Design review of a minibinder against a DUF4936 domain-containing protein

The target was a bacterial DUF4936 domain-containing protein.

Target sequence: MPDSDTSLTSRGQKTAFIWYHADAQLIDVLQTWVGQMGQTLNIPSRLMVRSQPERTTFMEIYEASGSIGLEDILESIERNAAKQPWFAQLQSSRKAEIFVEVQAQATPSAS

Starting binder sequence: MSSMEEQSELKEELFKLLEKDYEGLEKFIRELRREAKKAKDWDEIQVYFITFAALLNAVEEKLKEENSEELRRIKRLVERVIREVKRRRRRLQ

Predicted starting complex, target first:
């Protein structure tokens, strides 16, 4: 976990990244999973993938700009992930990290 | 009814009320608060947590467009319910 949020206001966009390794065959089911979680939580979500010769890495991305903490939401996401049929097919644990966006200049309106 | 279907129905009704009927919304939130106290395990209380978290996000987005006393009161109520639900979830774990 980065230490950047000890001195930052809570106004910054917070983003949760959850990454793990799994077979590339899981792309469609994981895309559906991430979309369903975003809809359920009413937050933007997306899935990114990186393919390498020896393994494929997935990254789930969840964004929150409100007062509800992503840490509390992550507990819900991870508990639900553990119940999914694809969970046993993962090739690593799911690793969660939360980042706060650093503002370099005046920010456009939040979307 | 499964927990996902139940959550979807609760969210839809809450969001409909948020659009047009703050008095009804507050009443329904208080009803759900009472129902959440009946949850017997983590999975049941979880339905309420994710539902109210989604509602809080929607309320905060609407406050950017409309800064009304009623909506601010609703936000405080939702925040209180979330704290109660989080506390119960910890005890049921």
């Amino acid at each position: 976990m980065p230490d950047s949020d000890t001195s930052l206001t809570s106004r910054g966009q917070k983003t949760a990244f959850i990454w793990y390794h799994a077979d590339a065959q899981l792309i469609d089911v994981l895309q559906t999973w991430v979309g369903q979680m975003g809809q359920t939580l009413n937050i933007p979500s997306r899935l990114m993938v990186r393919s390498q010769p020896e393994r494929t890495t997935f990254m789930e991305i969840y964004e929150a700009s409100g007062s509800i903490g992503l840490e509390d939401i992550l507990e819900s996401i991870e508990r639900n992930a553990a119940k999914q049929p694809w969970f046993a097919q993962l090739q690593s644990s799911r690793k969660a990290e939360i980042f706060v966006e650093v503002q370099a200049q005046a920010t456009p309106s939040a979307s | 009814m499964s927990s996902m279907e139940e959550q979807s129905e609760l969210k839809e009704e809450l969001f409909k009320l948020l659009e047009k009927d703050y008095e009804g919304l507050e009443k329904f939130i208080r009803e759900l608060r009472r129902e959440a106290k009946k949850a017997k395990d983590w999975d049941e209380i979880q339905v309420y947590f994710i539902t109210f978290a989604a509602l809080l996000n929607a309320v905060e987005e609407k406050l950017k467009e409309e800064n009304s006393e009623e909506l601010r009161r609703i936000k405080r109520l939702v925040e209180r319910v979330i704290r109660e639900v989080k506390r119960r979830r910890r005890r049921l774990q």

Nothing was measured in a lab: all structures were predicted, and every effect was judged by computation.

The first mutant was Lys11Gln/Trp42Asp. Lys11, in the binder's first helix, had hydrogen-bonded to the backbone of target Gln39, while Trp42, in its third, lay against target Glu75 and Arg79. The mutant ranked lower than the starting design, which remained the current lead. Gln11 kept the bond and added contact with target Thr40, and Asp42 formed a salt bridge with Arg79. That charge pair may not have made up for the broad aromatic surface removed.

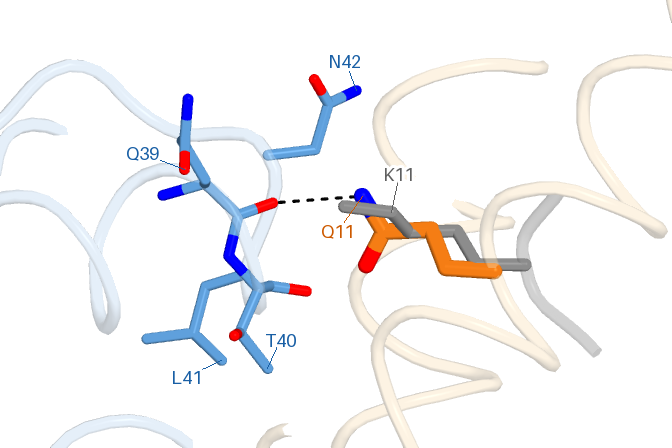
Lys11Gln near target Gln39, Thr40, Leu41 and Asn42, with the old side chain gray, the new one orange and target residues blue. Here and below, any dashes link polar atoms that lie close in one sampled model; the text goes by what most predictions agree on, which may be fewer bonds.

Phe15Tyr/Arg89Lys changed a first-helix ring resting on target Asn42 and a fourth-helix arginine that bonded to target Glu75 and Ser76. The predicted effect was strongly negative, and no reliable complex emerged. Lysine keeps the charge but cannot bridge partners as readily as arginine, although the added hydroxyl on Tyr15 could also have been responsible.

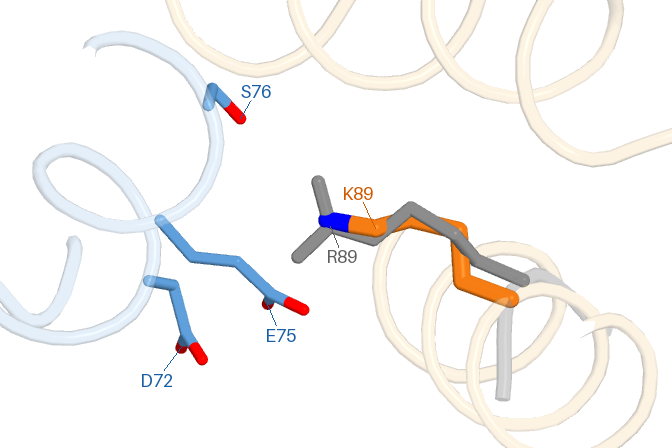
Arg89Lys with target Asp72, Glu75 and Ser76.

In Ala54Phe/Val81Tyr, the third-helix alanine had sat against target Leu41, and the fourth-helix valine had no consistent target contact. This mutant underperformed badly in silico and could not be placed with confidence. A ring might have crowded Leu41, or Tyr81 might have disturbed the binder's own packing.

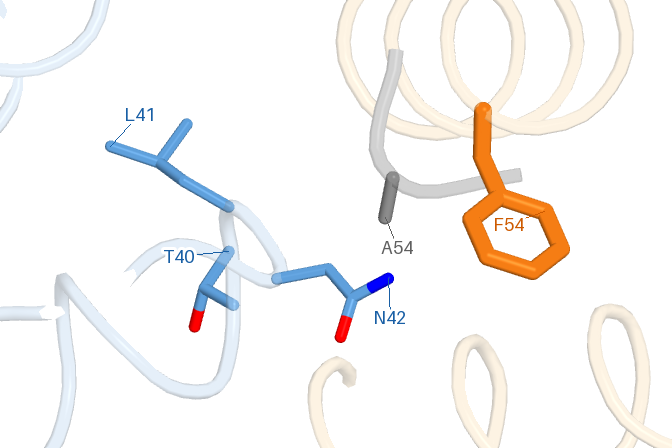
Ala54Phe with target Thr40, Leu41 and Asn42.

Lys11Ala/Lys86Arg replaced the lysine bonded to the backbone of target Gln39 and a fourth-helix lysine that lay along target Asp72 in a salt bridge. It ranked far lower, with no dependable binding geometry. Alanine cannot make the side-chain hydrogen bond, and arginine's bulkier tip may have fitted poorly beside Asp72.

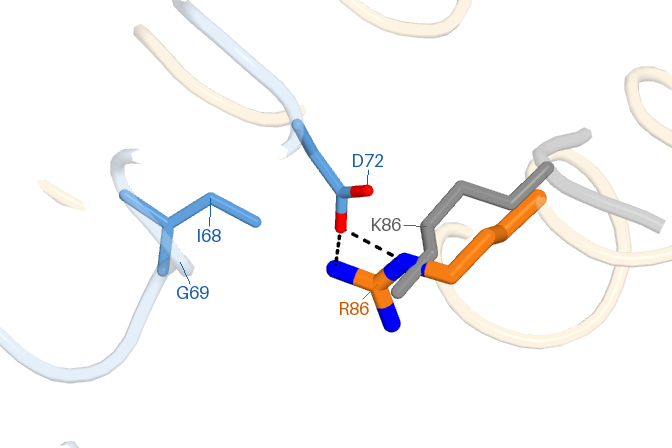
Lys86Arg with target Ile68, Gly69 and Asp72.

Ser8Ala/Glu61Arg involved a first-helix serine with no regular target contact and a third-helix glutamate that only grazed target Ser65. The predicted effect was positive, and the mutant became the current lead. Ala8 still had no regular partner, but Arg61 lay against target Asn42 and hydrogen-bonded to its side chain and backbone. Binder Glu79 also gained a bond to target Ser67, and binder Arg89 one to the backbone of target Asp72. A long hydrogen-bond donor reaching the Asn42 loop was a plausible explanation, though neither replacement was tested alone.

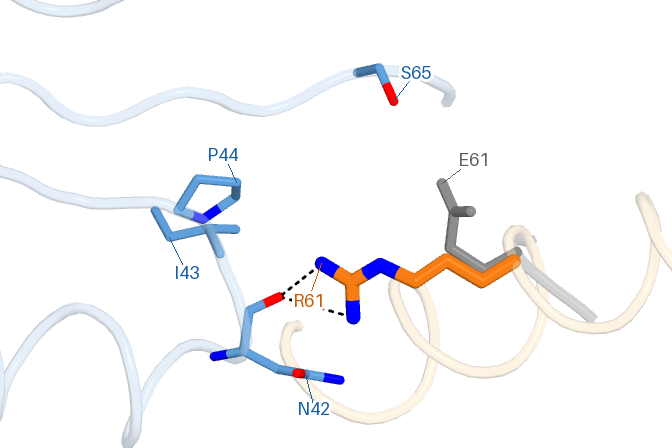
Glu61Arg with target Asn42, Ile43, Pro44 and Ser65.

Arg61Glu/Lys86Arg withdrew that arginine from target Asn42 and again changed the lysine paired with target Asp72. It ranked far below the current lead and gave no trustworthy complex. Because the starting design had docked with Glu61, suspicion fell on Arg86, which was shared by two mutants that failed to dock.

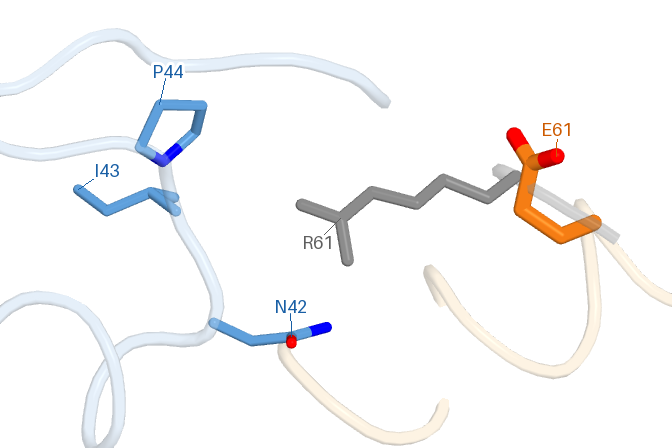
Arg61Glu with target Asn42, Ile43 and Pro44.

Phe49Met, on its own, replaced a third-helix ring that rested on target Asp72. The predicted effect was sharply negative, leaving the binder's placement uncertain. Methionine is also hydrophobic, so the ring's flat, rigid shape probably mattered, either against the target or within the binder.

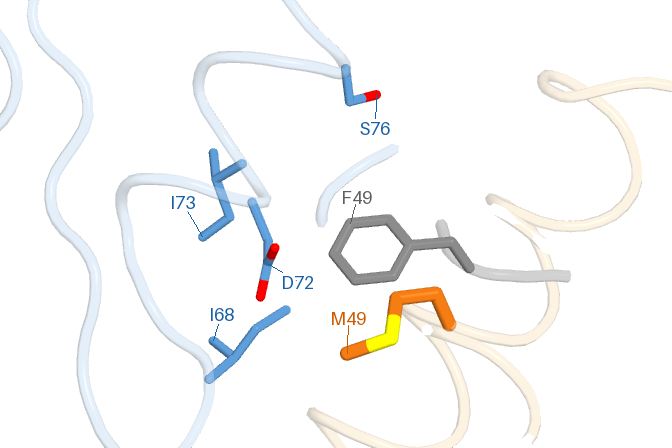
Phe49Met with target Ile68, Asp72, Ile73 and Ser76.

Phe49Tyr/Lys75Arg altered the same ring on target Asp72, along with a fourth-helix lysine that scarcely reached target Ser67. The pair underperformed heavily in silico, without a convincing docked structure. With Lys75 so peripheral, a lack of room for the tyrosine hydroxyl seemed the likelier cause, but this was not isolated.

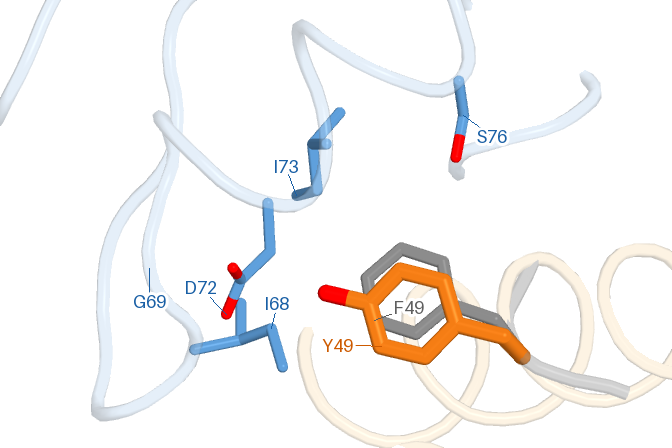
Phe49Tyr with target Ile68, Gly69, Asp72, Ile73 and Ser76.

Arg61Leu/Lys86Tyr exchanged the binder's basic partners for target Asn42 and Asp72. The mutant ranked much lower. Leu61 made no lasting target contact, and Tyr86 touched Asp72 without a salt bridge. Binder Ala54 and Asn57 also lost hydrogen bonds to target Asn42 and the Leu41 backbone, respectively. Nonpolar surface appeared to be a poor substitute for polar bonds at these sites.

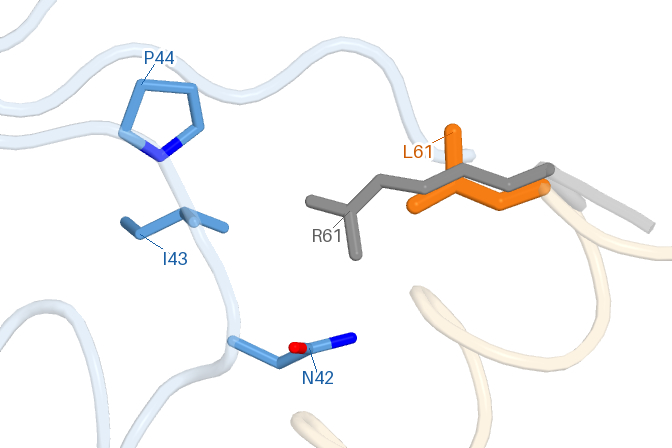
Arg61Leu with target Asn42, Ile43 and Pro44.

Gln46Glu changed a third-helix glutamine that lay against target Ser76 and hydrogen-bonded to it. This mutant outperformed the current lead by a wide margin in silico and took its place. Glu46 kept both interactions and added a hydrogen bond to target Asn80. Binder Met4 and Asn57 settled against target Met37 and Asn42, respectively, while binder Phe15 drew back from Asn42. A carboxylate is a strong hydrogen-bond acceptor, which probably suited the neighboring serine and asparagine. Nearby target Arg79 and Lys83 may also have favored a negative charge.

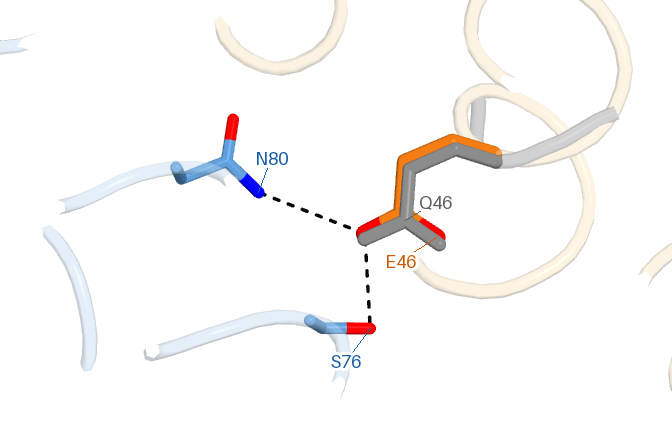
Gln46Glu with target Ser76 and Asn80.

Glu46Asp shortened the acid bonded to target Ser76 and Asn80. The predicted effect was neutral, so Glu46 stayed. Asp46 no longer packed against Ser76 but retained both hydrogen bonds, suggesting that the carboxylate mattered more than chain length.

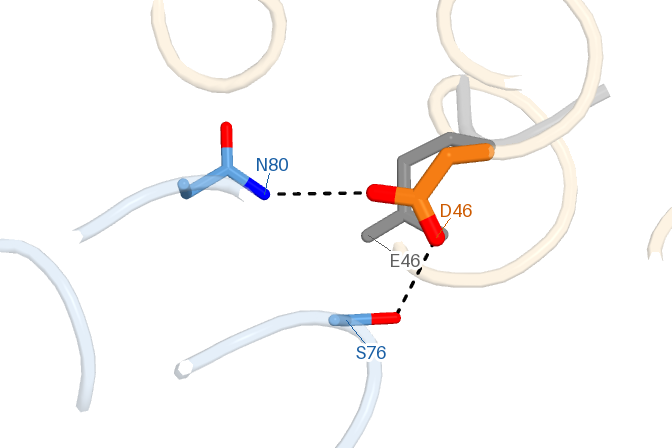
Glu46Asp with target Ser76 and Asn80.

Phe15His/Ile82Lys replaced a ring now only brushing target Asn42 and a fourth-helix isoleucine nestled against target Ile68. It ranked far lower. His15 had no persistent target contact, and Lys82 traded Ile68 for a salt bridge with target Asp72. Binder Gln7 also lost its bond to the backbone of target Thr40. The hydrophobic contact may have been worth more than another charge near Asp72, which binder Lys86 and Arg89 already served.

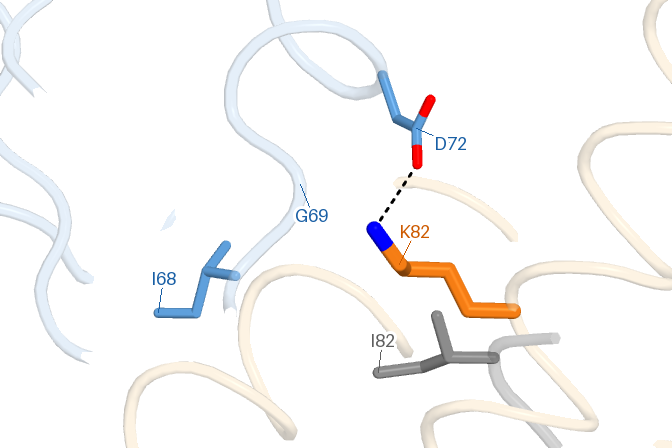
Ile82Lys with target Ile68, Gly69 and Asp72.

In Ile82Val/Arg89Glu, the isoleucine had covered target Ile68, and the arginine had linked target Asp72, Glu75 and Ser76. The predicted effect was markedly negative. Val82 fell short of the target, and Glu89 put a negative charge close to Glu75. Repulsion and lost packing probably both contributed, despite a new salt bridge between binder Glu46 and target Arg79.

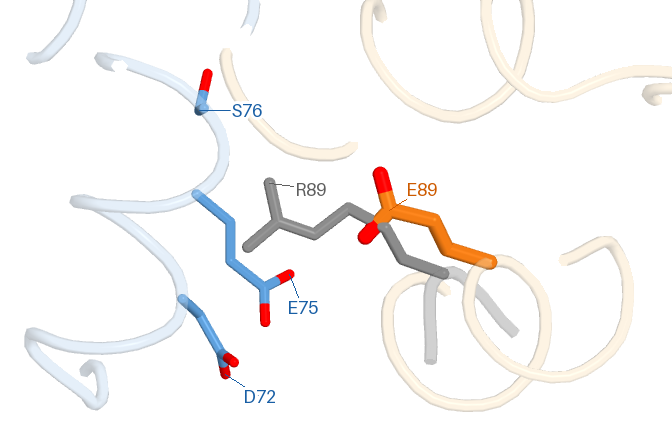
Arg89Glu with target Asp72, Glu75 and Ser76.

Trp42Leu/Asn57Asp changed the tryptophan that lay across target Glu75 and Arg79 and bonded to Glu75, plus a third-helix asparagine bonded to the backbone of target Leu41 and Asn42. The mutant underperformed substantially in silico. Leu42 touched only Arg79, and Asp57 bonded to Asn42 but lost the backbone interactions. Each replacement removed a hydrogen-bond donor, and aspartate cannot ordinarily donate to a backbone carbonyl, which may explain the drop.

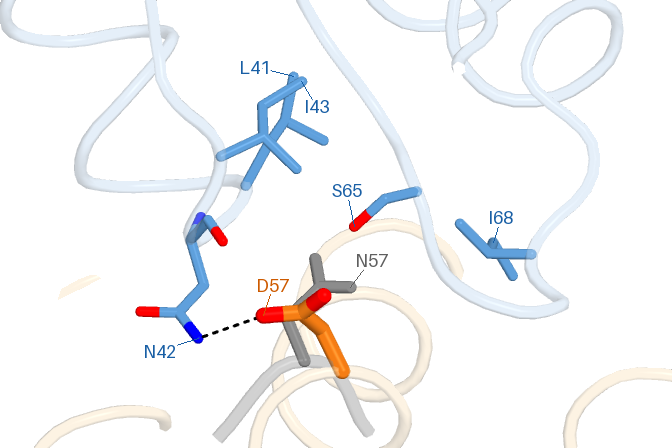
Asn57Asp with target Leu41, Asn42, Ile43, Ser65 and Ile68.

Glu46Ala removed the carboxylate held by target Ser76 and Asn80. It ranked far below the current lead. Ala46 did not engage the target, and binder Asn57 and Arg61 no longer packed against target Asn42. Together with the glutamine and aspartate variants, this suggested that an acid here helped seat the wider interface.

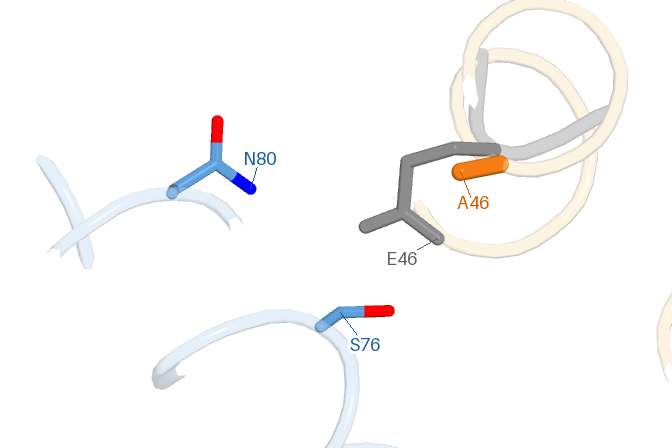
Glu46Ala with target Ser76 and Asn80.

Asp43Gln/Ile82Trp replaced a third-helix aspartate paired with target Lys83 and the isoleucine on target Ile68. The predicted effect was negative and large. Gln43 lost the salt bridge, while Trp82 still reached Ile68. Binder Glu46 also lost its bond to target Asn80, so the missing charge or the larger ring may have shifted the binder.

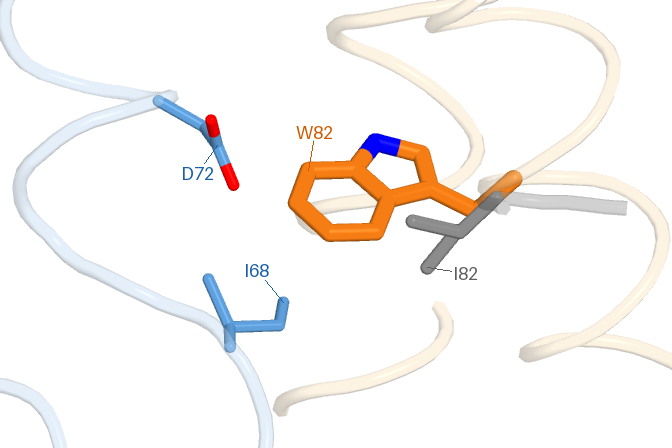
Ile82Trp with target Ile68 and Asp72.

Ala58Leu enlarged a third-helix residue in marginal contact with target Asn42. This mutant ranked lower. Leu58 was equally marginal, while binder Ala54 lost its backbone bond to Asn42, Arg61 its packing there, and Glu46 its bond to target Asn80. The added bulk seemed to unsettle existing contacts without supplying a useful one.

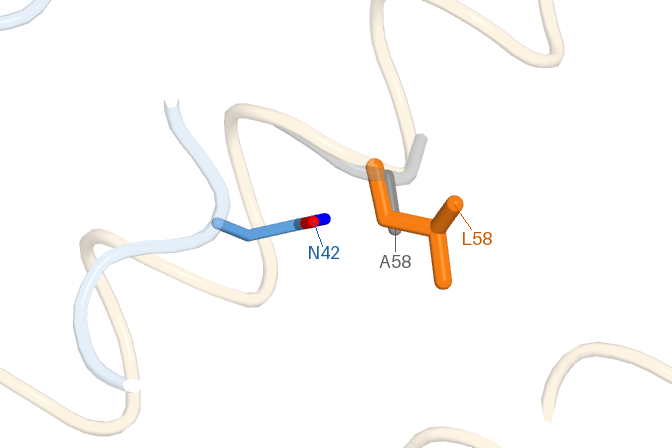
Ala58Leu with target Asn42.

Ala54Glu/Glu79Asp changed the alanine that touched target Leu41 and bonded through its backbone to target Asn42, and shortened the fourth-helix glutamate bonded to target Ser67. The mutant underperformed severely in silico, yielding no credible complex. A charge against Leu41 could have been costly, as could the shorter reach toward Ser67.

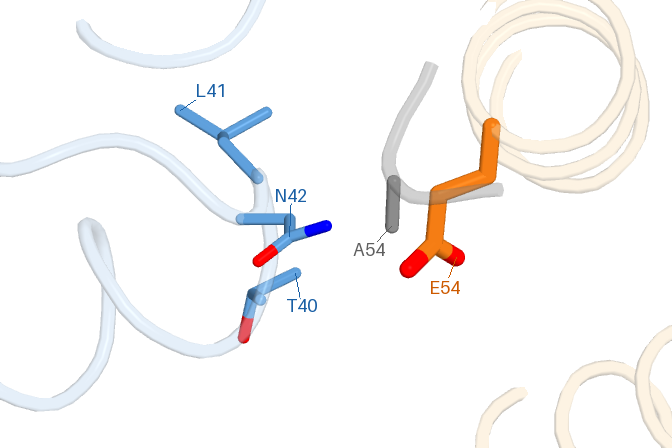
Ala54Glu with target Thr40, Leu41 and Asn42.

Ala54Lys altered only that alanine beside target Leu41 and Asn42. It ranked far lower, and the model found no reliable way to dock it. Aromatic, acidic and basic residues had now all fared poorly here, pointing to limited space, although only lysine was tested alone.

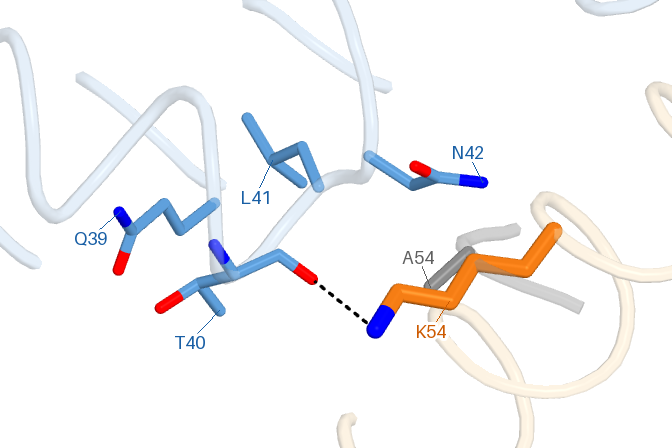
Ala54Lys with target Gln39, Thr40, Leu41 and Asn42.

The best design overall carried Ser8Ala/Gln46Glu/Glu61Arg. It ranked far higher than the starting design, and its interface was predicted with confidence.

Final binder sequence: MSSMEEQAELKEELFKLLEKDYEGLEKFIRELRREAKKAKDWDEIEVYFITFAALLNAVERKLKEENSEELRRIKRLVERVIREVKRRRRRLQ

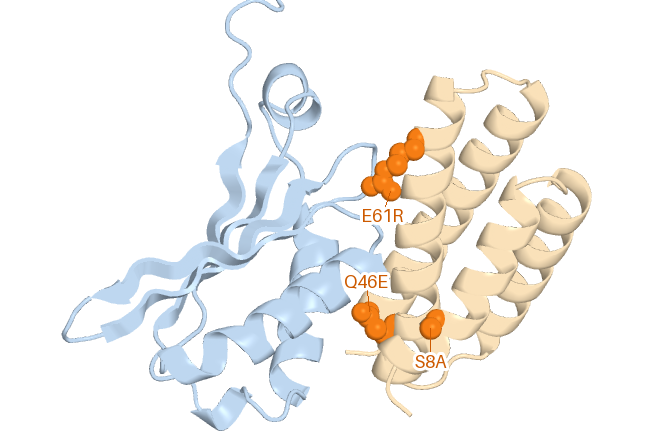
The final complex, with the target pale blue, the binder pale orange and side chains that differ from the start as orange spheres.

Along the target helix running from Asp72 to Lys83, the predictions favored matched charges. The clearest preference was for glutamate or aspartate at binder position 46, facing target Ser76 and Asn80. Binder Phe49, resting on target Asp72, also appeared important. Paired replacements gave less direct support for keeping binder Lys86 and Arg89 opposite target Asp72 and Glu75, Asp43 opposite target Lys83, and Trp42 across target Glu75 and Arg79.

Around target Leu41 and Asn42, the predictions favored a close approach, with small binder residues at positions 54 and 58 and hydrogen-bond donors such as Asn57 and Arg61. In the final model, binder Gln7 and Lys11 bonded to the backbone of target Thr40 and Gln39, while binder Met4 and Ile50 supplied nearby packing. Target Ile68 appeared best served by medium-sized hydrophobic side chains, as provided by binder Leu56 and Ile82.

The predictions argued against adding bulk near target Leu41 and Asn42, placing an acid beside target Glu75, or giving up packing for an extra salt bridge. Even conservative replacements at binder positions 49, 86 and 89 appeared in mutants with much poorer predicted binding.